The target is a peptidase S24/S26A/S26B/S26C domain-containing protein from an unclassified Variovorax.

Target sequence: MEGAMNYPISMFRVIDASMTSPDSEAQYSFPEGTVLLVDPNRSVDPGDFVIAKDVDTQQATFKRLAYDGGRWYLRPLNPNFKTVEIDDPKLRIIGRVTEYQCVGRL

Starting nanobody, numbered sequentially: QVQLQESGGGLVQPGGSLRLSCIASGRTGEIDLMGWFRQVPGKERTFVSGIDTDSDTTYYVNSVKGRFTISRDRAKNTVYLQMNSLKPEDTAVYYCAAVRNRRLKDYWGQGTQVTVSS

Co-folded model of the target and the binder:
């Protein structure tokens, strides 16, 4: 799986409320329907927004990456959702979110 | 699988217009997002515009808002990019993309060249 295939950027539509912050003062909130641009070839650091894939379900999920106490976590912005430790090989980061675009409907 | 075929590129003067088309074929019923990216040689492919295939909600990079319009003909499985008020910096290869959201699996066309020069 190879370098030339690593240049296409993908898109991801936010599908749940886990990244919708209930705090109106929050710097970031990504409501359902937000479209993300995802770069599978970009390195990731704590604080970055990432797409991870669950090996068992084959489903992608969007979370914020955190590192604490020698371990890696996927954190929702919505506190009603659970922070999950990245437990290789079951959960893998597959891309860094580099841009987003929200369209609100009233 | 899904195959994408772009058309409509060409050479145009600044201020001109072009309309790109992207026909999707194969197993198209699982596609959640379609859109356009562009690439200048030696640089990363960048987002131009996208459309949600369920809601028809549209998305644009700021540099093209007001000039480009993405639309879709569901019966023809075709996505269009109407490009107006073209500028030399819009010169690029334009790629159509389609995404299955749950699996983050994407498909790409071969690209169509757009050249804007005086």
């Amino acid at each position: 799986m190879e370098g030339a295939m690593n240049y296409p950027i993908s898109m991801f539509r936010v599908i749940d409320a886990s990244m919708t912050s209930p705090d109106s003062e929050a710097q970031y909130s990504f409501p359902e329907g937000t479209v993300l641009l995802v770069d599978p070839n970009r390195s990731v650091d704590p604080g970055d927004f990432v797409i991870a894939k669950d090996v068992d379900t084959q489903q992608a999920t969007f979370k914020r990456l955190a590192y604490d106490g020698g371990r890696w976590y996927l954190r929702p912005l919505n506190p009603n959702f659970k922070t999950v430790e990245i437990d290789d090989p079951k959960l893998r980061i597959i891309g860094r979110v580099t841009e987003y675009q929200c369209v609100g409907r009233l | 699988q899904v195959q994408l075929q772009e058309s409509g590129g060409g050479l145009v003067q600044p201020g001109g217009s072009l309309r790109l088309s992207c026909i999707a074929s194969g197993r198209t019923g699982e596609i959640d997002l379609m859109g356009w990216f562009r690439q200048v040689p030696g640089k990363e492919r960048t987002f131009v515009s996208g459309i949600d295939t369920d809601s028809d909600t549209t998305y644009y990079v700021n540099s093209v808002k007001g000039r480009f319009t993405i639309s879709r003909d569901r019966a023809k499985n075709t996505v269009y990019l109407q490009m107006n008020s073209l500028k030399p910096e819009d010169t690029a290869v334009y790629y159509c993309a389609a995404v299955r959201n749950r699996r983050l699996k994407d498909y790409w066309g071969q690209g169509t060249q757009v050249t804007v020069s005086s």

All structures and effects on binding described here come from calculation, not measurement.

## Variant 1: V99S

With V99S in CDR3 of the starting design, our first template, predicted affinity falls sharply. V99 rests against the target's M11, whereas the serine variant cannot be placed reliably. Serine is smaller and polar, and probably covers the methionine poorly.

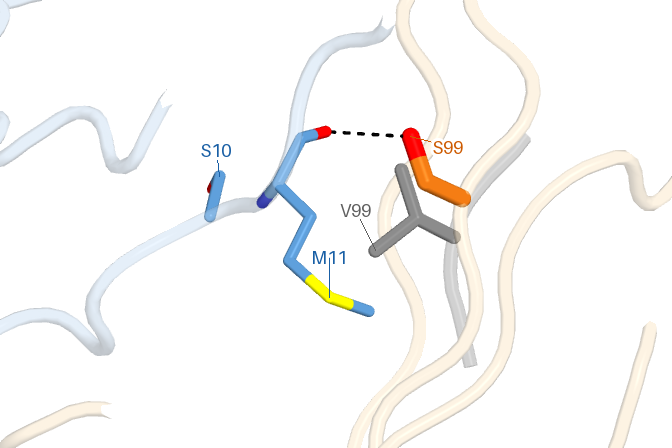
V99S beside target S10 and M11, with the old side chain gray, the new one orange and target residues blue. In every panel, a dashed line is a polar contact in that particular model; only those that persist from model to model count as bonds in the text.

## Variant 2: S55T, R102E, D106N

Together, S55T in CDR2 and R102E and D106N in CDR3 are disfavored by the calculation. In the template, S55 has no steady partner, R102 forms a backbone hydrogen bond with target A60, and D106 lies against target S10. The variant's pose is uncertain, and no one change can be blamed.

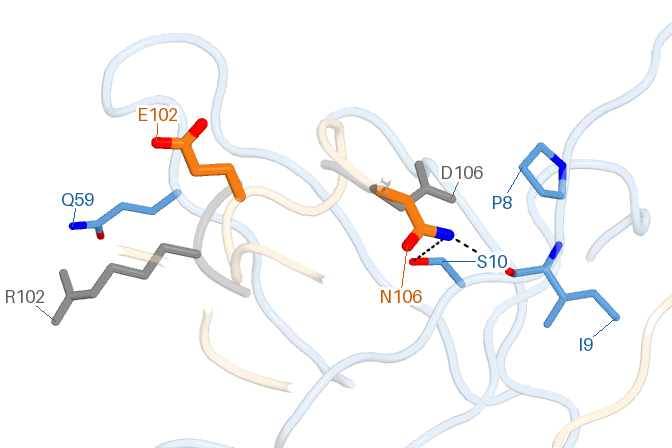
D106N and R102E with target P8, I9, S10 and Q59.

## Variant 3: L33A, D52N, L104G

The modelled interface deteriorates badly with L33A, D52N and L104G, leaving no dependable pose. In the template, L33 of CDR1 covers target M11, F12 and R13, D52 of CDR2 forms a salt bridge with R13, and L104 of CDR3 sits among target S10, F12, I51 and I94. Removing two hydrophobic side chains and a charge at once is plausibly too much.

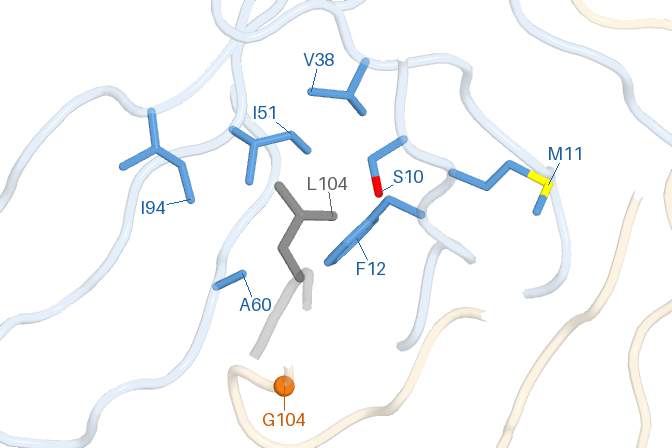
L104G, laid onto the template's pose, with target F12, I51 and I94.

## Variant 4: L33A, L104N

Pairing L33A with L104N also brings a steep fall in predicted affinity. The pose is unresolved even with D52 intact, which suggests that at least one leucine matters. Alanine has little reach, and asparagine offers a polar amide to a largely nonpolar patch.

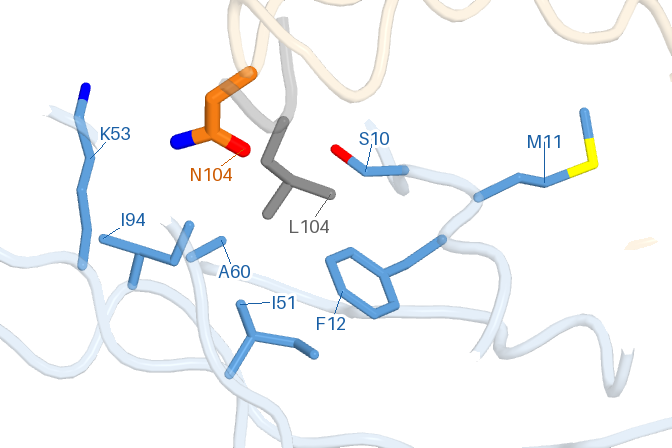
L104N with target F12, I51 and I94.

## Variant 5: L104I

On its own, L104I is disfavored by the calculation, and its placement is uncertain. Isoleucine matches leucine in size and hydrophobicity but branches closer to the backbone, so the patch around target F12, I51 and I94 appears sensitive to shape.

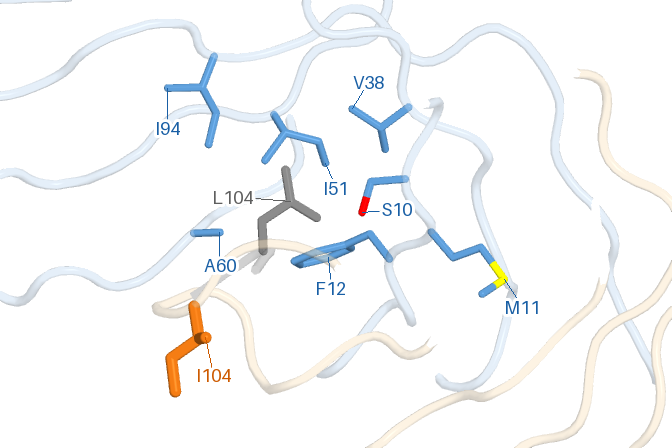
L104I, laid onto the template's pose, with target F12, I51 and I94.

## Variant 6: V99Y, N101V

Predicted affinity drops far below the template's with V99Y and N101V in CDR3, and no convincing pose emerges. Tyrosine may be too bulky for valine's place against target M11. N101 contacts target F12 and R13 and hydrogen-bonds to the R13 backbone, which a valine side chain cannot do. Either change could be responsible.

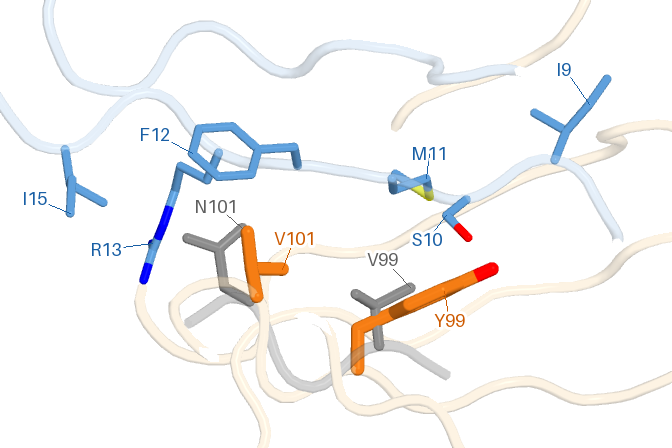
N101V and V99Y with target M11, F12 and R13.

## Variant 7: T57N, R102E

Combining T57N in CDR2 with R102E improves the modelled interface, and this becomes the template. N57 keeps threonine's contact with target V103, and its amide adds a hydrogen bond to target R105. E102 retains the backbone bond to target A60 despite the charge reversal. Elsewhere, binder D32 gains contact and a backbone hydrogen bond with target R13, while L104 leaves target S10. R102E also appeared in variant 2, so its accompanying changes evidently matter.

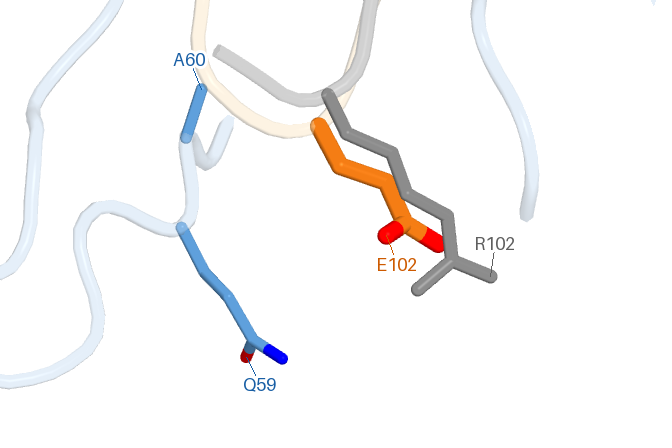
R102E with target Q59 and A60.

## Variant 8: V99T, R103Y

Predicted affinity rises with V99T and R103Y in CDR3, and both are carried forward. Threonine keeps valine's branched shape, though it only grazes target M11. Where R103 touched target Q58, Y103 lies along Q58 and Q59 and makes a backbone hydrogen bond to target K53. Binder E102 now contacts and hydrogen-bonds to Q59, L104 regains target S10, and L33 loses a contact with target V35. The new contacts point toward the tyrosine, but its effect is not isolated.

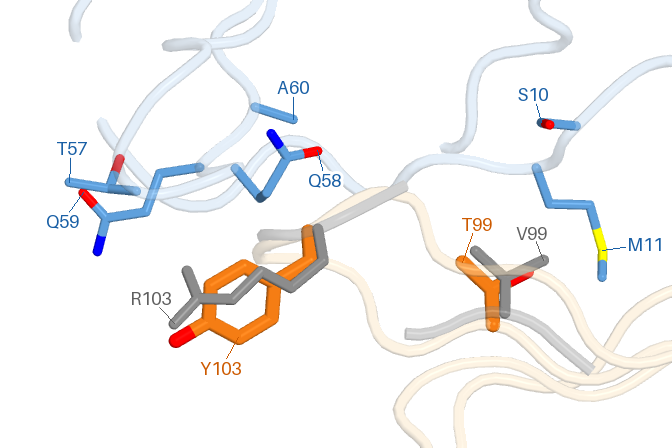
R103Y and V99T with target M11, Q58 and Q59.

## Variant 9: N101A, L104F, D106N

The calculation favors N101A, L104F and D106N together, giving a new template. A101 gives up the hydrogen bond to target R13 and settles against target F12 and I15. F104 keeps leucine's partners and also reaches target V38. N106 loses aspartate's hydrogen bond to target S10 and only brushes S10 and M11.

Binder L33 regains target V35 and F37 meets S10, while D32 loses its salt bridge and backbone bond to R13 and E102 lies less closely against target Q59. Better nonpolar packing seems to outweigh the polar losses.

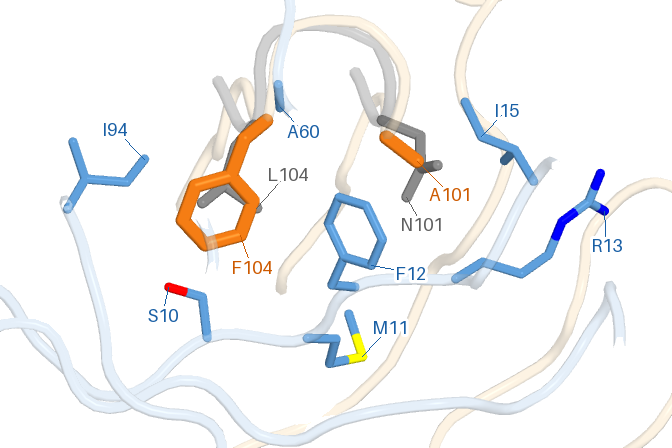
L104F and N101A with target F12, R13, I15 and I94.

## Variant 10: L33Q

L33Q makes the modelled interface deteriorate markedly. Leucine spans target M11, F12, R13 and V35, whereas the glutamine variant has no trustworthy pose. This mostly nonpolar surface probably offers little to satisfy a buried amide.

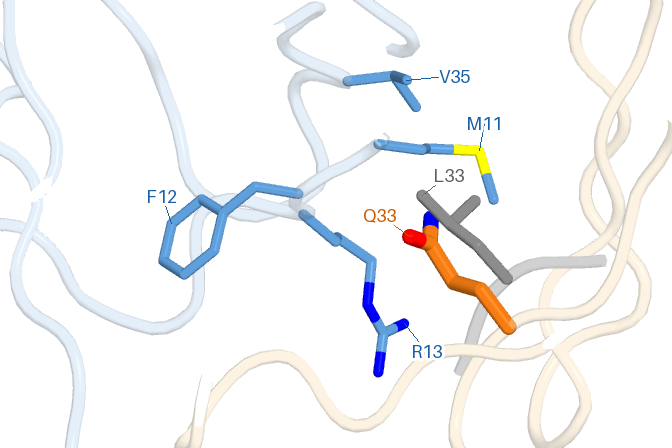
L33Q with target M11, F12, R13 and V35.

## Variant 11: L33Y, T99M

L33Y with T99M is strongly disfavored by the calculation. Both binder positions contact target M11 in the template, and both side chains grow. Crowding is a reasonable guess, but the pose is too uncertain to show it.

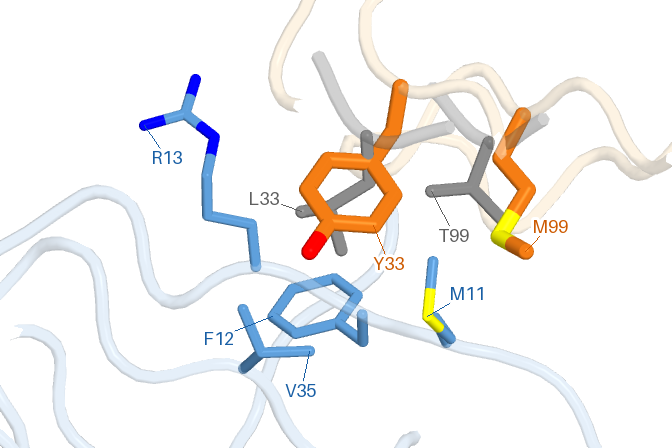
L33Y and T99M with target M11, F12, R13 and V35.

## Variant 12: Y59T, A101G, Y103R

Making Y59T in CDR2 along with A101G and Y103R lowers predicted affinity substantially. Y59 hydrogen-bonds to the backbone of target G33 and covers target V35 and Q101; the shorter threonine keeps only Q101. G101 loses target I15 and scarcely meets F12 and A60. R103 preserves the backbone bond to target K53 but loses the packing along Q58 and Q59, and E102's bond to Q59 goes too. Binder D32 and N106 pick up a salt bridge to target R13 and a hydrogen bond to S10, respectively, apparently too little to offset the lost packing.

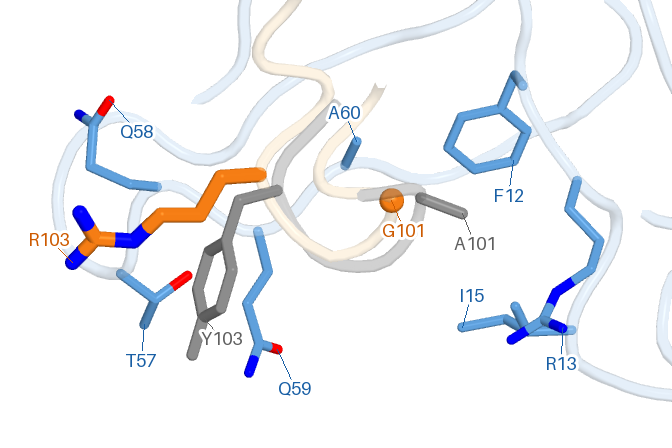
Y103R and A101G with target F12, I15, Q58 and Q59.

## Variant 13: N106T

With N106T alone, the modelled interface improves, and the change joins the template. Asparagine only skimmed target S10 and M11, while threonine sits against S10 and hydrogen-bonds to it. Its short, branched side chain probably holds the hydroxyl at a convenient distance.

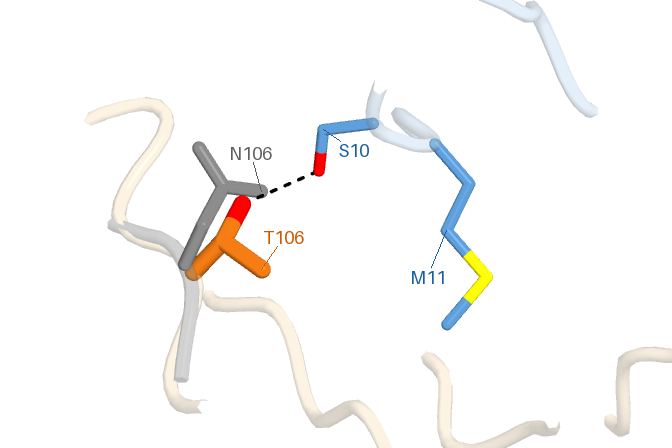
N106T with target S10 and M11.

## Variant 14: D52R, Y103F, F104L

A large fall in predicted affinity follows D52R, Y103F and F104L, with no reliable pose. D52R replaces the salt-bridge partner of target R13 with a like charge, Y103F removes a hydroxyl near target Q58 and Q59, and F104L shrinks the side chain facing target F12 and V38. Their separate costs cannot be read from this variant.

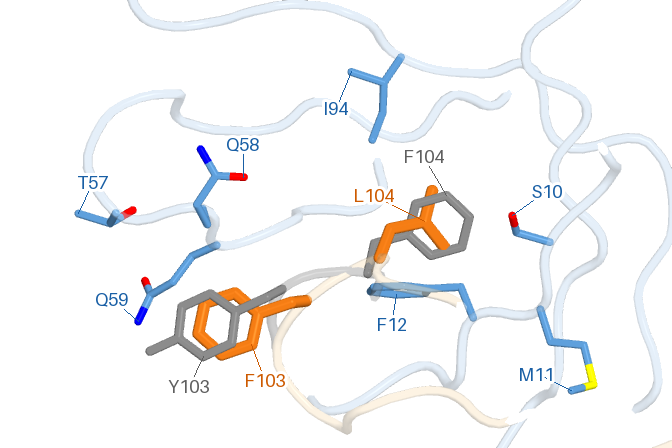
F104L and Y103F with target F12, Q58, Q59 and I94.

## Variant 15: F104L

By itself, F104L is heavily disfavored by the calculation. Leucine still touches target F12, I51 and I94 but loses S10 and V38. Binder A101 also comes away from target F12 and I15, and T106 loses its packing against S10, although F47 gains target M11. The ring seems both to fill the patch and to seat the surrounding loop. This change alone could account for variant 14.

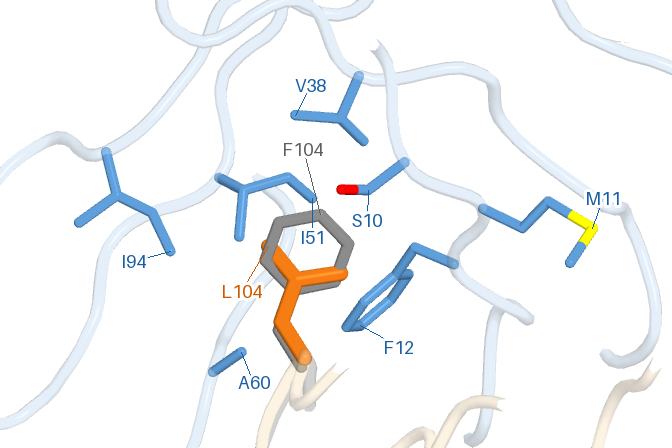
F104L with target S10, F12, V38, I51 and I94.

## Variant 16: D54N, N57D

Predicted affinity is essentially unchanged by D54N and N57D in CDR2, so the template stays. Position 54 loses a marginal contact with target R13, while D57 keeps target V103 and forms a salt bridge with target R105. The effects may cancel, or both may be small.

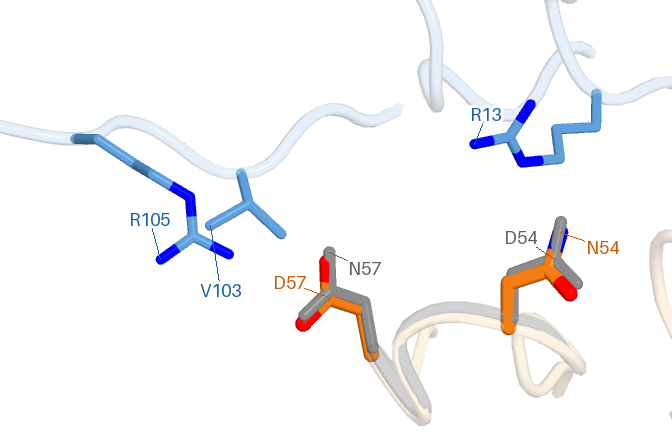
N57D and D54N with target R13, V103 and R105.

## What the target wants

The best design is variant 13, carrying T57N, V99T, N101A, R102E, R103Y, L104F and D106T. Its interface is confidently modelled, and its predicted affinity is far above that of the start.

Final sequence: QVQLQESGGGLVQPGGSLRLSCIASGRTGEIDLMGWFRQVPGKERTFVSGIDTDSDNTYYVNSVKGRFTISRDRAKNTVYLQMNSLKPEDTAVYYCAATRAEYFKTYWGQGTQVTVSS

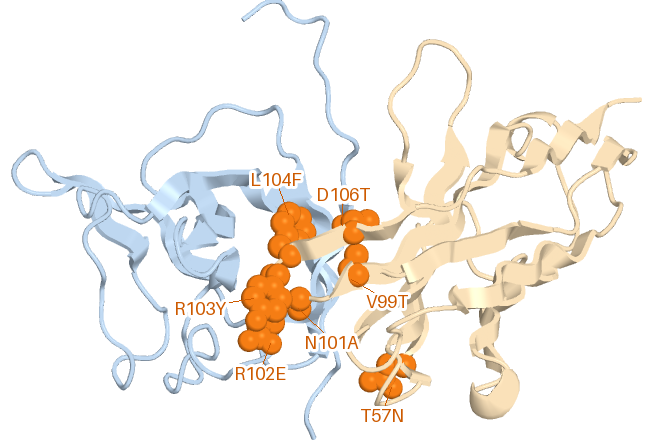
The final complex, with the target pale blue, the binder pale orange and side chains that differ from the start as orange spheres.

The predictions favor close nonpolar packing around the target strand from S10 to R13. Single changes support phenylalanine at binder position 104, against target F12, V38, I51 and I94; leucine at 33, over target M11 to R13 and V35; and threonine at 106, bonded to target S10. Position 99 appears to suit a compact, branched valine or threonine beside target M11.

Evidence from combined changes is weaker, but favors binder A101 against target F12 and I15, Y103 along target Q58 and Q59, Y59 by target G33 and V35, and an acidic residue at 52 facing target R13. Binder E102 bonds to target Q59 and A60, and position 57 accepts asparagine or aspartate. Framework residues F37, R45, F47, Y60 and W108 also make contact but are untested, as is binder E44, which sits near the like charge of target D39.

The calculations argue against glutamine at 33, serine at 99 and aliphatic substitutes for the ring at 104, and more tentatively against bulky residues at 33 or 99 and arginine at 52. Above all, they discourage giving up well-fitted packing, a loss that an added salt bridge or hydrogen bond does not appear to repay.